# Reading a minibinder interface, swap by swap

The starting design is a 66-residue minibinder that lays its second helix across a DUF3558 domain-containing protein from a Vulcanimicrobiota bacterium. That helix meets a target helix and nearby strands and loops, while the loop after it rests on the strands.

Target sequence: MSAARETDMLALFLAGAIQGAAPLLPPPWQQLTPASETEYARYTRAEPDGTTSIVSASSKVCDCKPTDAVRQLSATLNQVSGVSVKSDVTTMCGQTAQHLIALGVAQPDIPTRRNVDVFFFRQGKSMYAFTYTFTAAAPLPDAENALTSFCQSS

Starting binder: MSELEKEYEKYLEKLEKLYEKTGNENPIQYIVDLRLAFMTFDEELLKELIKEAVKFIKKIEKELKQ

Backbone model:
């Protein structure tokens, strides 16, 4: 699905801004239909090098811990050859956030590897996941910074 | 525990056992995708990934019976 999702991201990007509502991100970001009921923002951007960037935000009411999410993901990713995983603690939406970047994540039966840049943090009773998915060689700072537009009051 | 979370745990366990049995990285690649979708709360993607993992598990189990 990650490979199908990347392929679907390209197709959805070509279909354009289906929603057209008051967007959280300006052009050239195009709004996509959220992937689930827990996802409240999803945007795509075609990059000059022909790659695609996807940014999204999800939240769930839970007792979930950001440190557990990073720990479990890191452990799994370190079992896969050719993946570079880094994590650190930072700030997102005024909260302490766990930040994980995984480069070169393999996909079954798909030759293209993808990269994932994700922030996990708590606000109120919910855990949030802000995700930047890309296939460019390195993360684009302005795309990563776009995640800050998904911060919610309260 | 939701039905989706129960299926997620079930198929993670099956994939781990297949990795141990075969030494093939493909089961681990499915586990990565499942965990990413689960931890980022992408439930629709998780459902689709479980369907793909089931197809993969059936294929490998059939090959192991040969």

All structures and binding effects here come from computation, with none measured. Each round edits the binder's parent sequence, the best design so far, and swaps carry forward only when the variant improves on it.

## Round 1: E44→D

E44, in the binder's third helix, rests against target A35. Is the interaction likely to be reinforced by E44→D?

No, it is predicted to stay about as it is. The shorter aspartate keeps the charge and still reaches target A35.

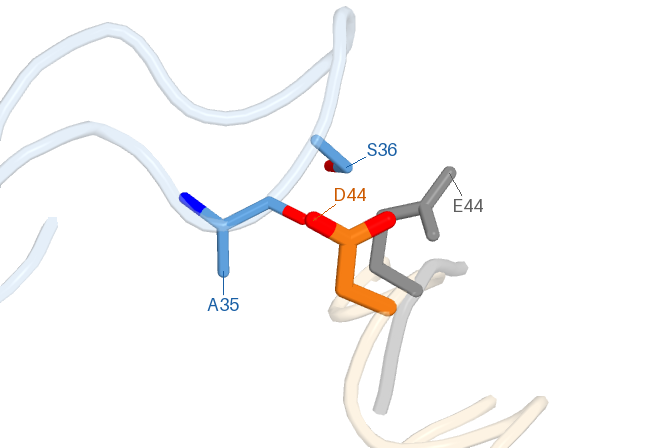
E44→D near target A35 and S36, with the old side chain gray, the new one orange and target residues blue. Here and below, any dashes link polar atoms that lie close in one sampled model; the text follows the consensus of the predictions, so the two can differ.

## Round 2: E25→P

E25, in the binder's second helix, hydrogen-bonds to the backbone and side chain of target S81. Would the E25→P variant bind more weakly than the parent sequence, or more strongly?

More weakly, by prediction. Proline makes no lasting contact, and binder I28 loses target V80. Its ring cannot form glutamate's hydrogen bonds, a plausible cause.

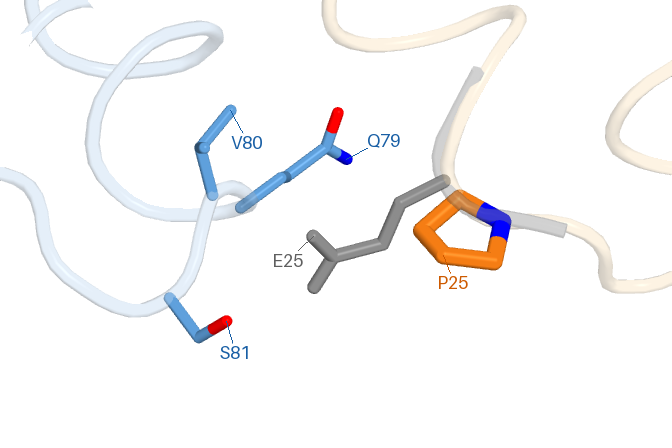
E25→P beside target Q79, V80 and S81.

## Round 3: E25→I

The same glutamate, partner of target S81, becomes a branched hydrophobic residue. What's the verdict on E25→I?

Unfavourable, with weaker predicted binding. The variant cannot be placed reliably on the target, so blaming lost hydrogen bonds remains a guess.

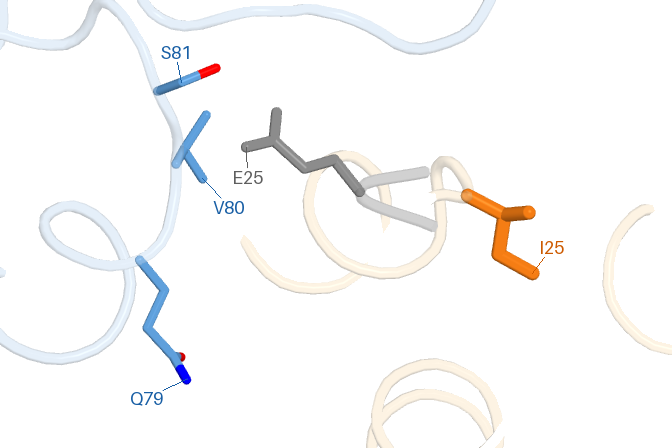
E25→I laid onto the parent's pose, near target Q79, V80 and S81.

## Round 4: Y30→I

Y30, in the binder's second helix, leans on target P108. Would Y30→I help or hurt?

It is predicted to hurt. Isoleucine finds no steady partner, although binder F41 gains packing against target T38. Aromatic rings stack well on proline, and isoleucine may lack the reach.

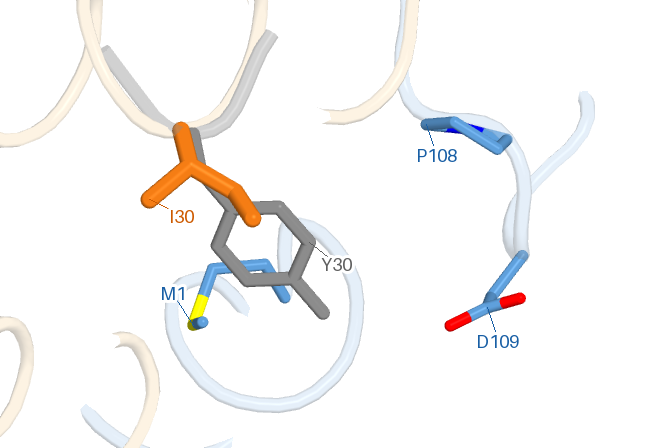
Y30→I near target P108 and D109.

## Round 5: D33→Q

D33, midway along the binder's second helix, forms a salt bridge with target R114. Is D33→Q likely to reinforce the interaction?

Yes, predicted binding strengthens, and this variant becomes the parent sequence. Glutamine hydrogen-bonds to target R114 and the A106 backbone, and lies against target Q107. Its longer reach and ability to donate hydrogen bonds apparently outweigh the lost charge pairing.

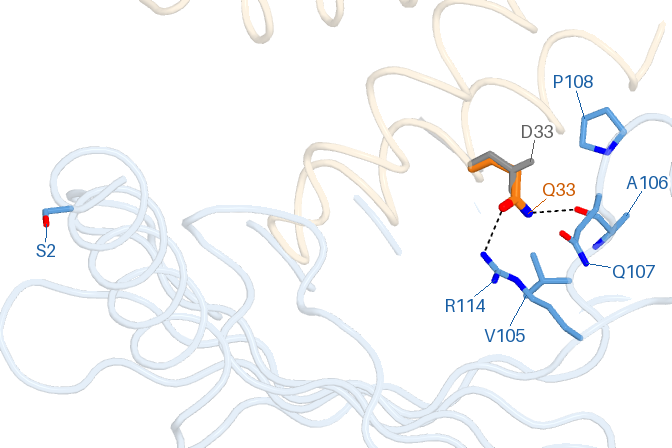
D33→Q among target A106, Q107 and R114.

## Round 6: E44→D

With Q33 in place, binder E44 still touches target A35. Would E44→D now make binding weaker or stronger?

Probably neither; the predictions are roughly equal. Aspartate keeps the contact, suggesting that glutamate's extra length adds little.

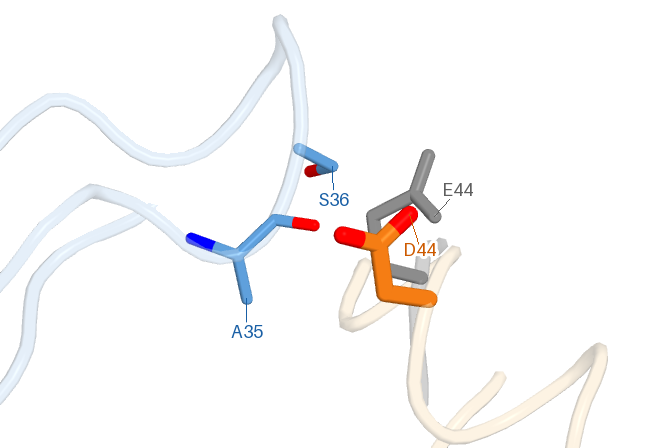
E44→D beside target A35 and S36.

## Round 7: F41→Q

F41, in the binder's loop, nestles against target S58, S59, K60 and M127, while its backbone hydrogen-bonds to target T38. What's the verdict on F41→Q?

Unfavourable, with far weaker computed binding. No dependable bound arrangement emerges. A flexible, polar amide presumably cannot replace a broad ring lying on the strands.

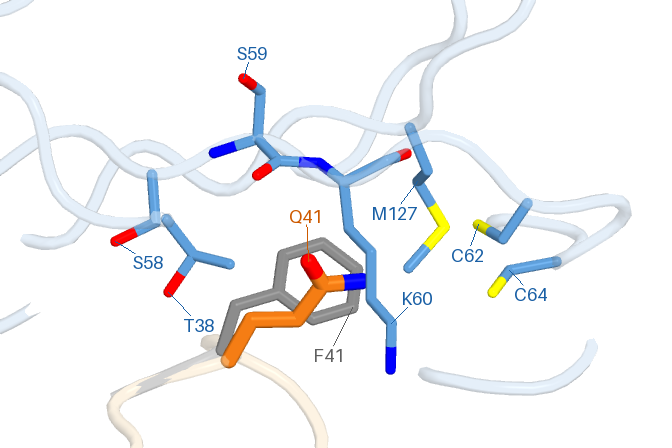
F41→Q laid onto the parent's pose, near target S58, S59, K60 and M127.

## Round 8: Q33→K and R35→K

Binder Q33 engages target A106, Q107 and R114, while R35, on the same binder helix, hydrogen-bonds to target T76. Would lysine at both positions help or hurt?

Hurt, according to the prediction. Binder K35 keeps the bond to target T76. K33 touches target A106 and Q107 but forms none of glutamine's hydrogen bonds. That loss, or positive charge near target R114, may be responsible, though neither swap is tested alone.

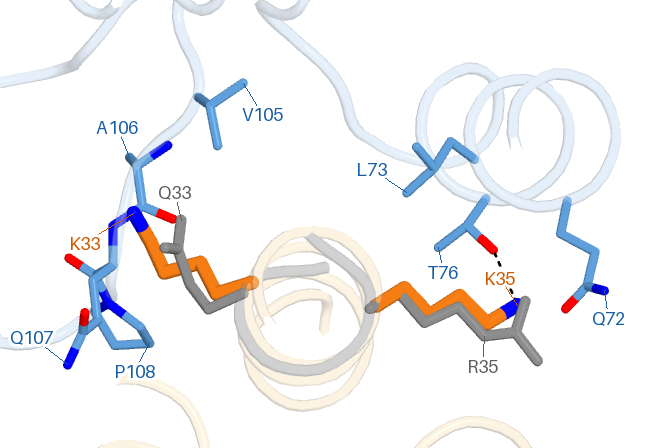
Q33→K and R35→K with target T76, A106 and Q107.

## Round 9: E25→H and D42→N

Binder E25 hydrogen-bonds to target S81. D42, in the binder's loop, forms a salt bridge with target R42 but sits near the like-charged target E39. Are E25→H and D42→N likely to reinforce the interaction?

No, they are predicted to undermine it. Histidine only grazes target Q79, asparagine brushes target A35 and R42, and binder I31 loses target T76. The lost polar contacts may outweigh any relief from repulsion.

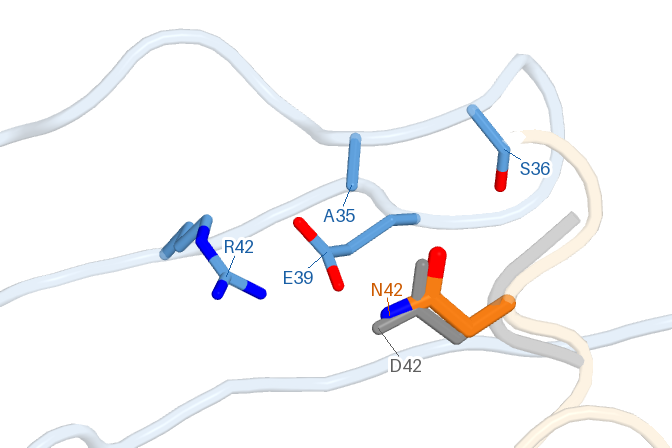
D42→N near target A35, E39 and R42.

## Round 10: Y30→L and M39→D

Binder Y30 touches target P108, and M39, late in the same helix, sits among target A69, Q72, L73 and F120. Would Y30→L with M39→D bind more weakly or more strongly?

Far more weakly, in the model. Leucine retains target P108, but aspartate keeps only target A69 and F120. Elsewhere, binder E5 pairs with target K60, and binder E52 nears the like-charged target D109. A charge in a largely hydrophobic patch is the likeliest problem, though it is not isolated.

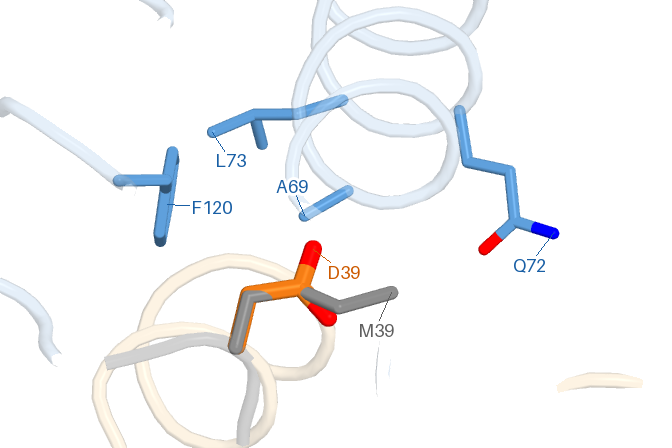
M39→D among target A69, Q72, L73 and F120.

## Round 11: R35→S and T40→I

Binder R35 hydrogen-bonds to target T76. T40, ending the binder's second helix, touches target F120 and A129 and makes a backbone hydrogen bond to target S58. What's the verdict on R35→S with T40→I?

Unfavourable: predicted binding falls sharply. Serine scarcely reaches target L73 and T76, while isoleucine meets target V118 and F120 without the backbone bond. Binder E25, M39 and F41 also lose contacts, suggesting that the pair unsettles how the whole helix sits.

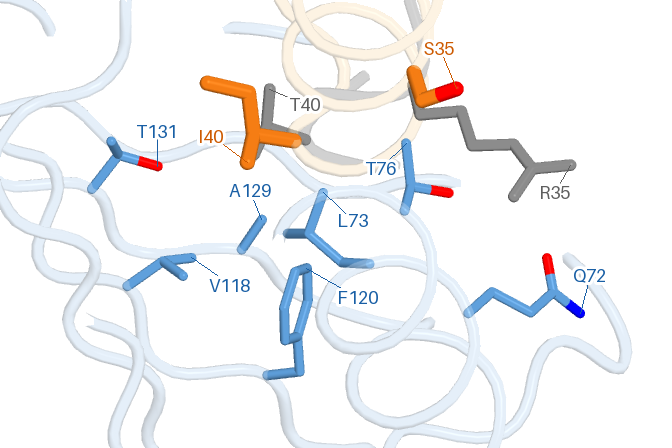
T40→I and R35→S with target L73, T76, V118 and F120.

## Round 12: E25→N

This swap replaces binder E25, bonded to target S81, with a shorter, neutral amide. Would it help or hurt?

It is expected to hurt badly. Asparagine holds no persistent contact, so polarity alone seems insufficient without glutamate's length or charge.

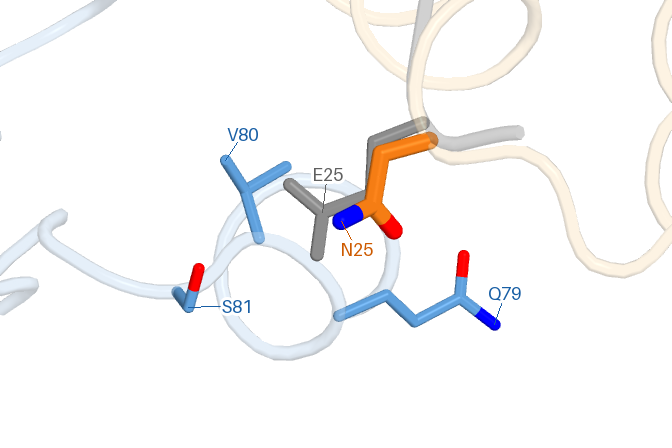
E25→N near target Q79, V80 and S81.

## Round 13: E25→K and F41→Y

Binder E25 bonds to target S81, while the ring of binder F41 covers target S58, S59, K60 and M127. Are a charge reversal at 25 and an added hydroxyl at 41 likely to reinforce the interaction?

No, they are predicted to undermine it severely. With no trustworthy placement for the variant, contacts cannot show which swap is responsible.

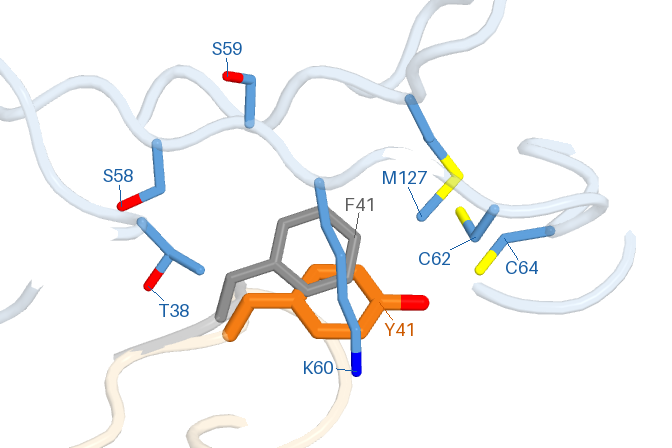
F41→Y laid onto the parent's pose, near target S58, K60 and M127.

## Round 14: E25→S

A small hydroxyl-bearing side chain replaces the binder glutamate that holds target S81. Would this variant bind more weakly or more strongly?

Much more weakly, by prediction. Serine keeps no stable contact, and binder I31 slips off target T76. Serine is probably too short to span the gap.

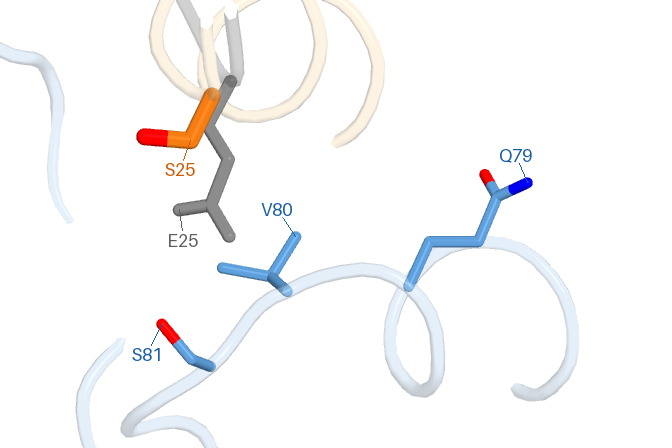
E25→S beside target Q79, V80 and S81.

## Round 15: Q33→T and D42→Q

Binder Q33 contacts target A106, Q107 and R114, while binder D42 pairs with target R42 near target E39. What's the verdict on Q33→T with D42→Q?

Neutral: predicted binding is about unchanged, so the parent sequence stays. Threonine touches target P108, and glutamine hydrogen-bonds to target R42. Binder Y30, T40 and E43 gain contacts while I31, V32 and M39 lose some, and these changes may cancel.

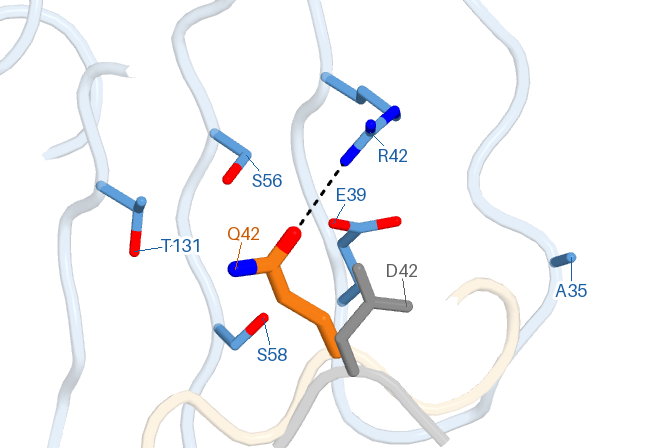
D42→Q near target A35, E39 and R42.

## Round 16: L36→R

L36, in the binder's second helix, lies against target L73 and V116. Would L36→R help or hurt?

Hurt greatly, the computation suggests. The variant has no reliable position on the target. A long, charged side chain probably fits poorly against these hydrophobic residues, which cannot repay the cost of shedding its water.

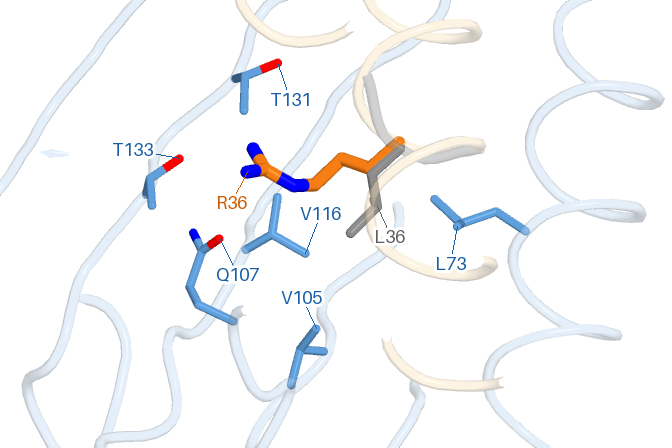
L36→R laid onto the parent's pose, near target L73 and V116.

## Round 17: R35→H and E44→D

Binder R35 hydrogen-bonds to target T76, and binder E44 touches target A35. Are R35→H and E44→D likely to reinforce the interaction?

No, modelled binding is far weaker. Both contacts survive and histidine adds packing against target Q72 and L73, but binder T40 loses its backbone bond to target S58. Since E44→D alone is neutral, histidine is the probable cause, perhaps because its rigid ring shifts the helix.

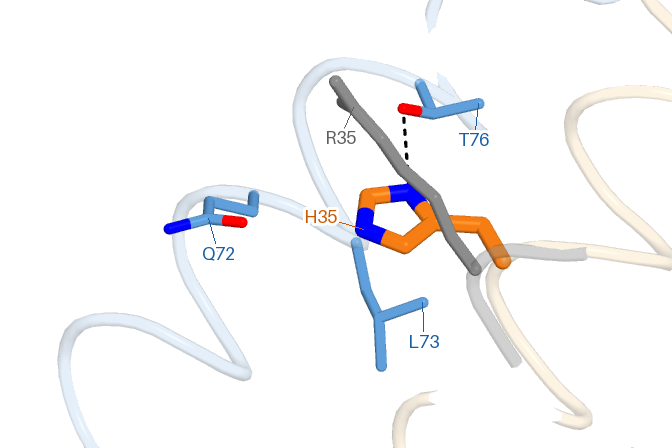
R35→H beside target Q72, L73 and T76.

## Round 18: I28→N and E43→L

I28, in the binder's second helix, rests on target Q79 and V80, while E43, in its third, only skims target S36 and T38. Would I28→N with E43→L bind more weakly or more strongly?

Far more weakly, as computed. Asparagine hardly reaches isoleucine's partners, and leucine remains peripheral. Binder Y30 gains a hydrogen bond to target D109, but binder I31 and M39 lose contacts. Lost hydrophobic packing at 28 is a plausible cause, though either swap could contribute.

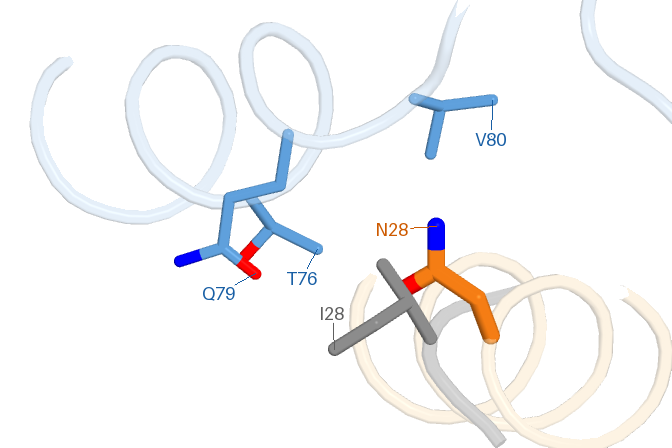
I28→N near target T76, Q79 and V80.

## Round 19: R35→K and M39→F

Binder R35 bonds to target T76, and binder M39 sits among target A69, Q72, L73 and F120. What's the verdict on R35→K with M39→F?

Favourable: predicted binding improves greatly, and both swaps are kept. Lysine holds target T76, lies against target Q72 and hydrogen-bonds to its backbone. Phenylalanine keeps methionine's partners and may fill their hydrophobic patch more fully. Binder E25 and F41 also gain packing. Neither swap is tested alone, so the credit belongs to the pair.

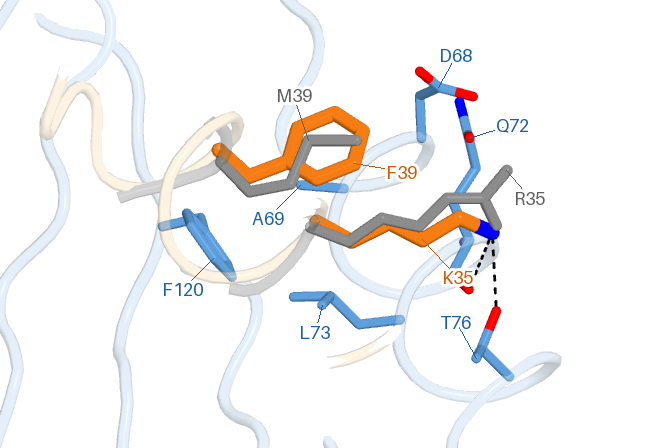
M39→F and R35→K among target A69, Q72, L73, T76 and F120.

## What the target wants from a binder

The best design carries D33→Q, R35→K and M39→F. Its interface is confidently modelled, and its predicted binding is far better than that of the starting design.

Final binder: MSELEKEYEKYLEKLEKLYEKTGNENPIQYIVQLKLAFFTFDEELLKELIKEAVKFIKKIEKELKQ

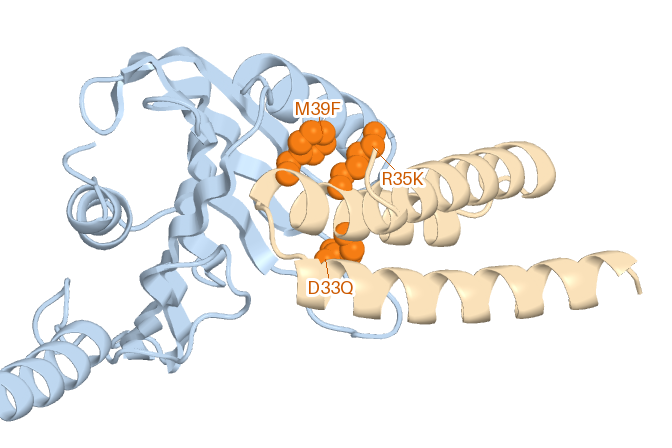
The final complex, with the target pale blue, the binder pale orange and side chains that differ from the start as orange spheres.

The predictions favour a hydrophobic face on the binder: I28 against target V80, I31 and V32 against target T76, L36 against target L73 and V116, F39 beside target F120, and the F41 ring across the strands. An aromatic residue at binder position 30 suits target P108.

Around that face, they favour long polar side chains: glutamate at 25 for target S81, glutamine at 33 for the backbone of target A106, and lysine at 35, together with F39, for target Q72 and T76. Binder T40 and F41 add backbone hydrogen bonds worth preserving, while position 44 accepts either acidic residue.

The predictions argue against replacing binder E25, since every variant that does so fares worse, and against isoleucine at 30, arginine at 36 or glutamine at 41. Paired swaps also caution against histidine at 35 and, less certainly, asparagine at 28, lysine at 33, serine at 35, aspartate at 39 and isoleucine at 40.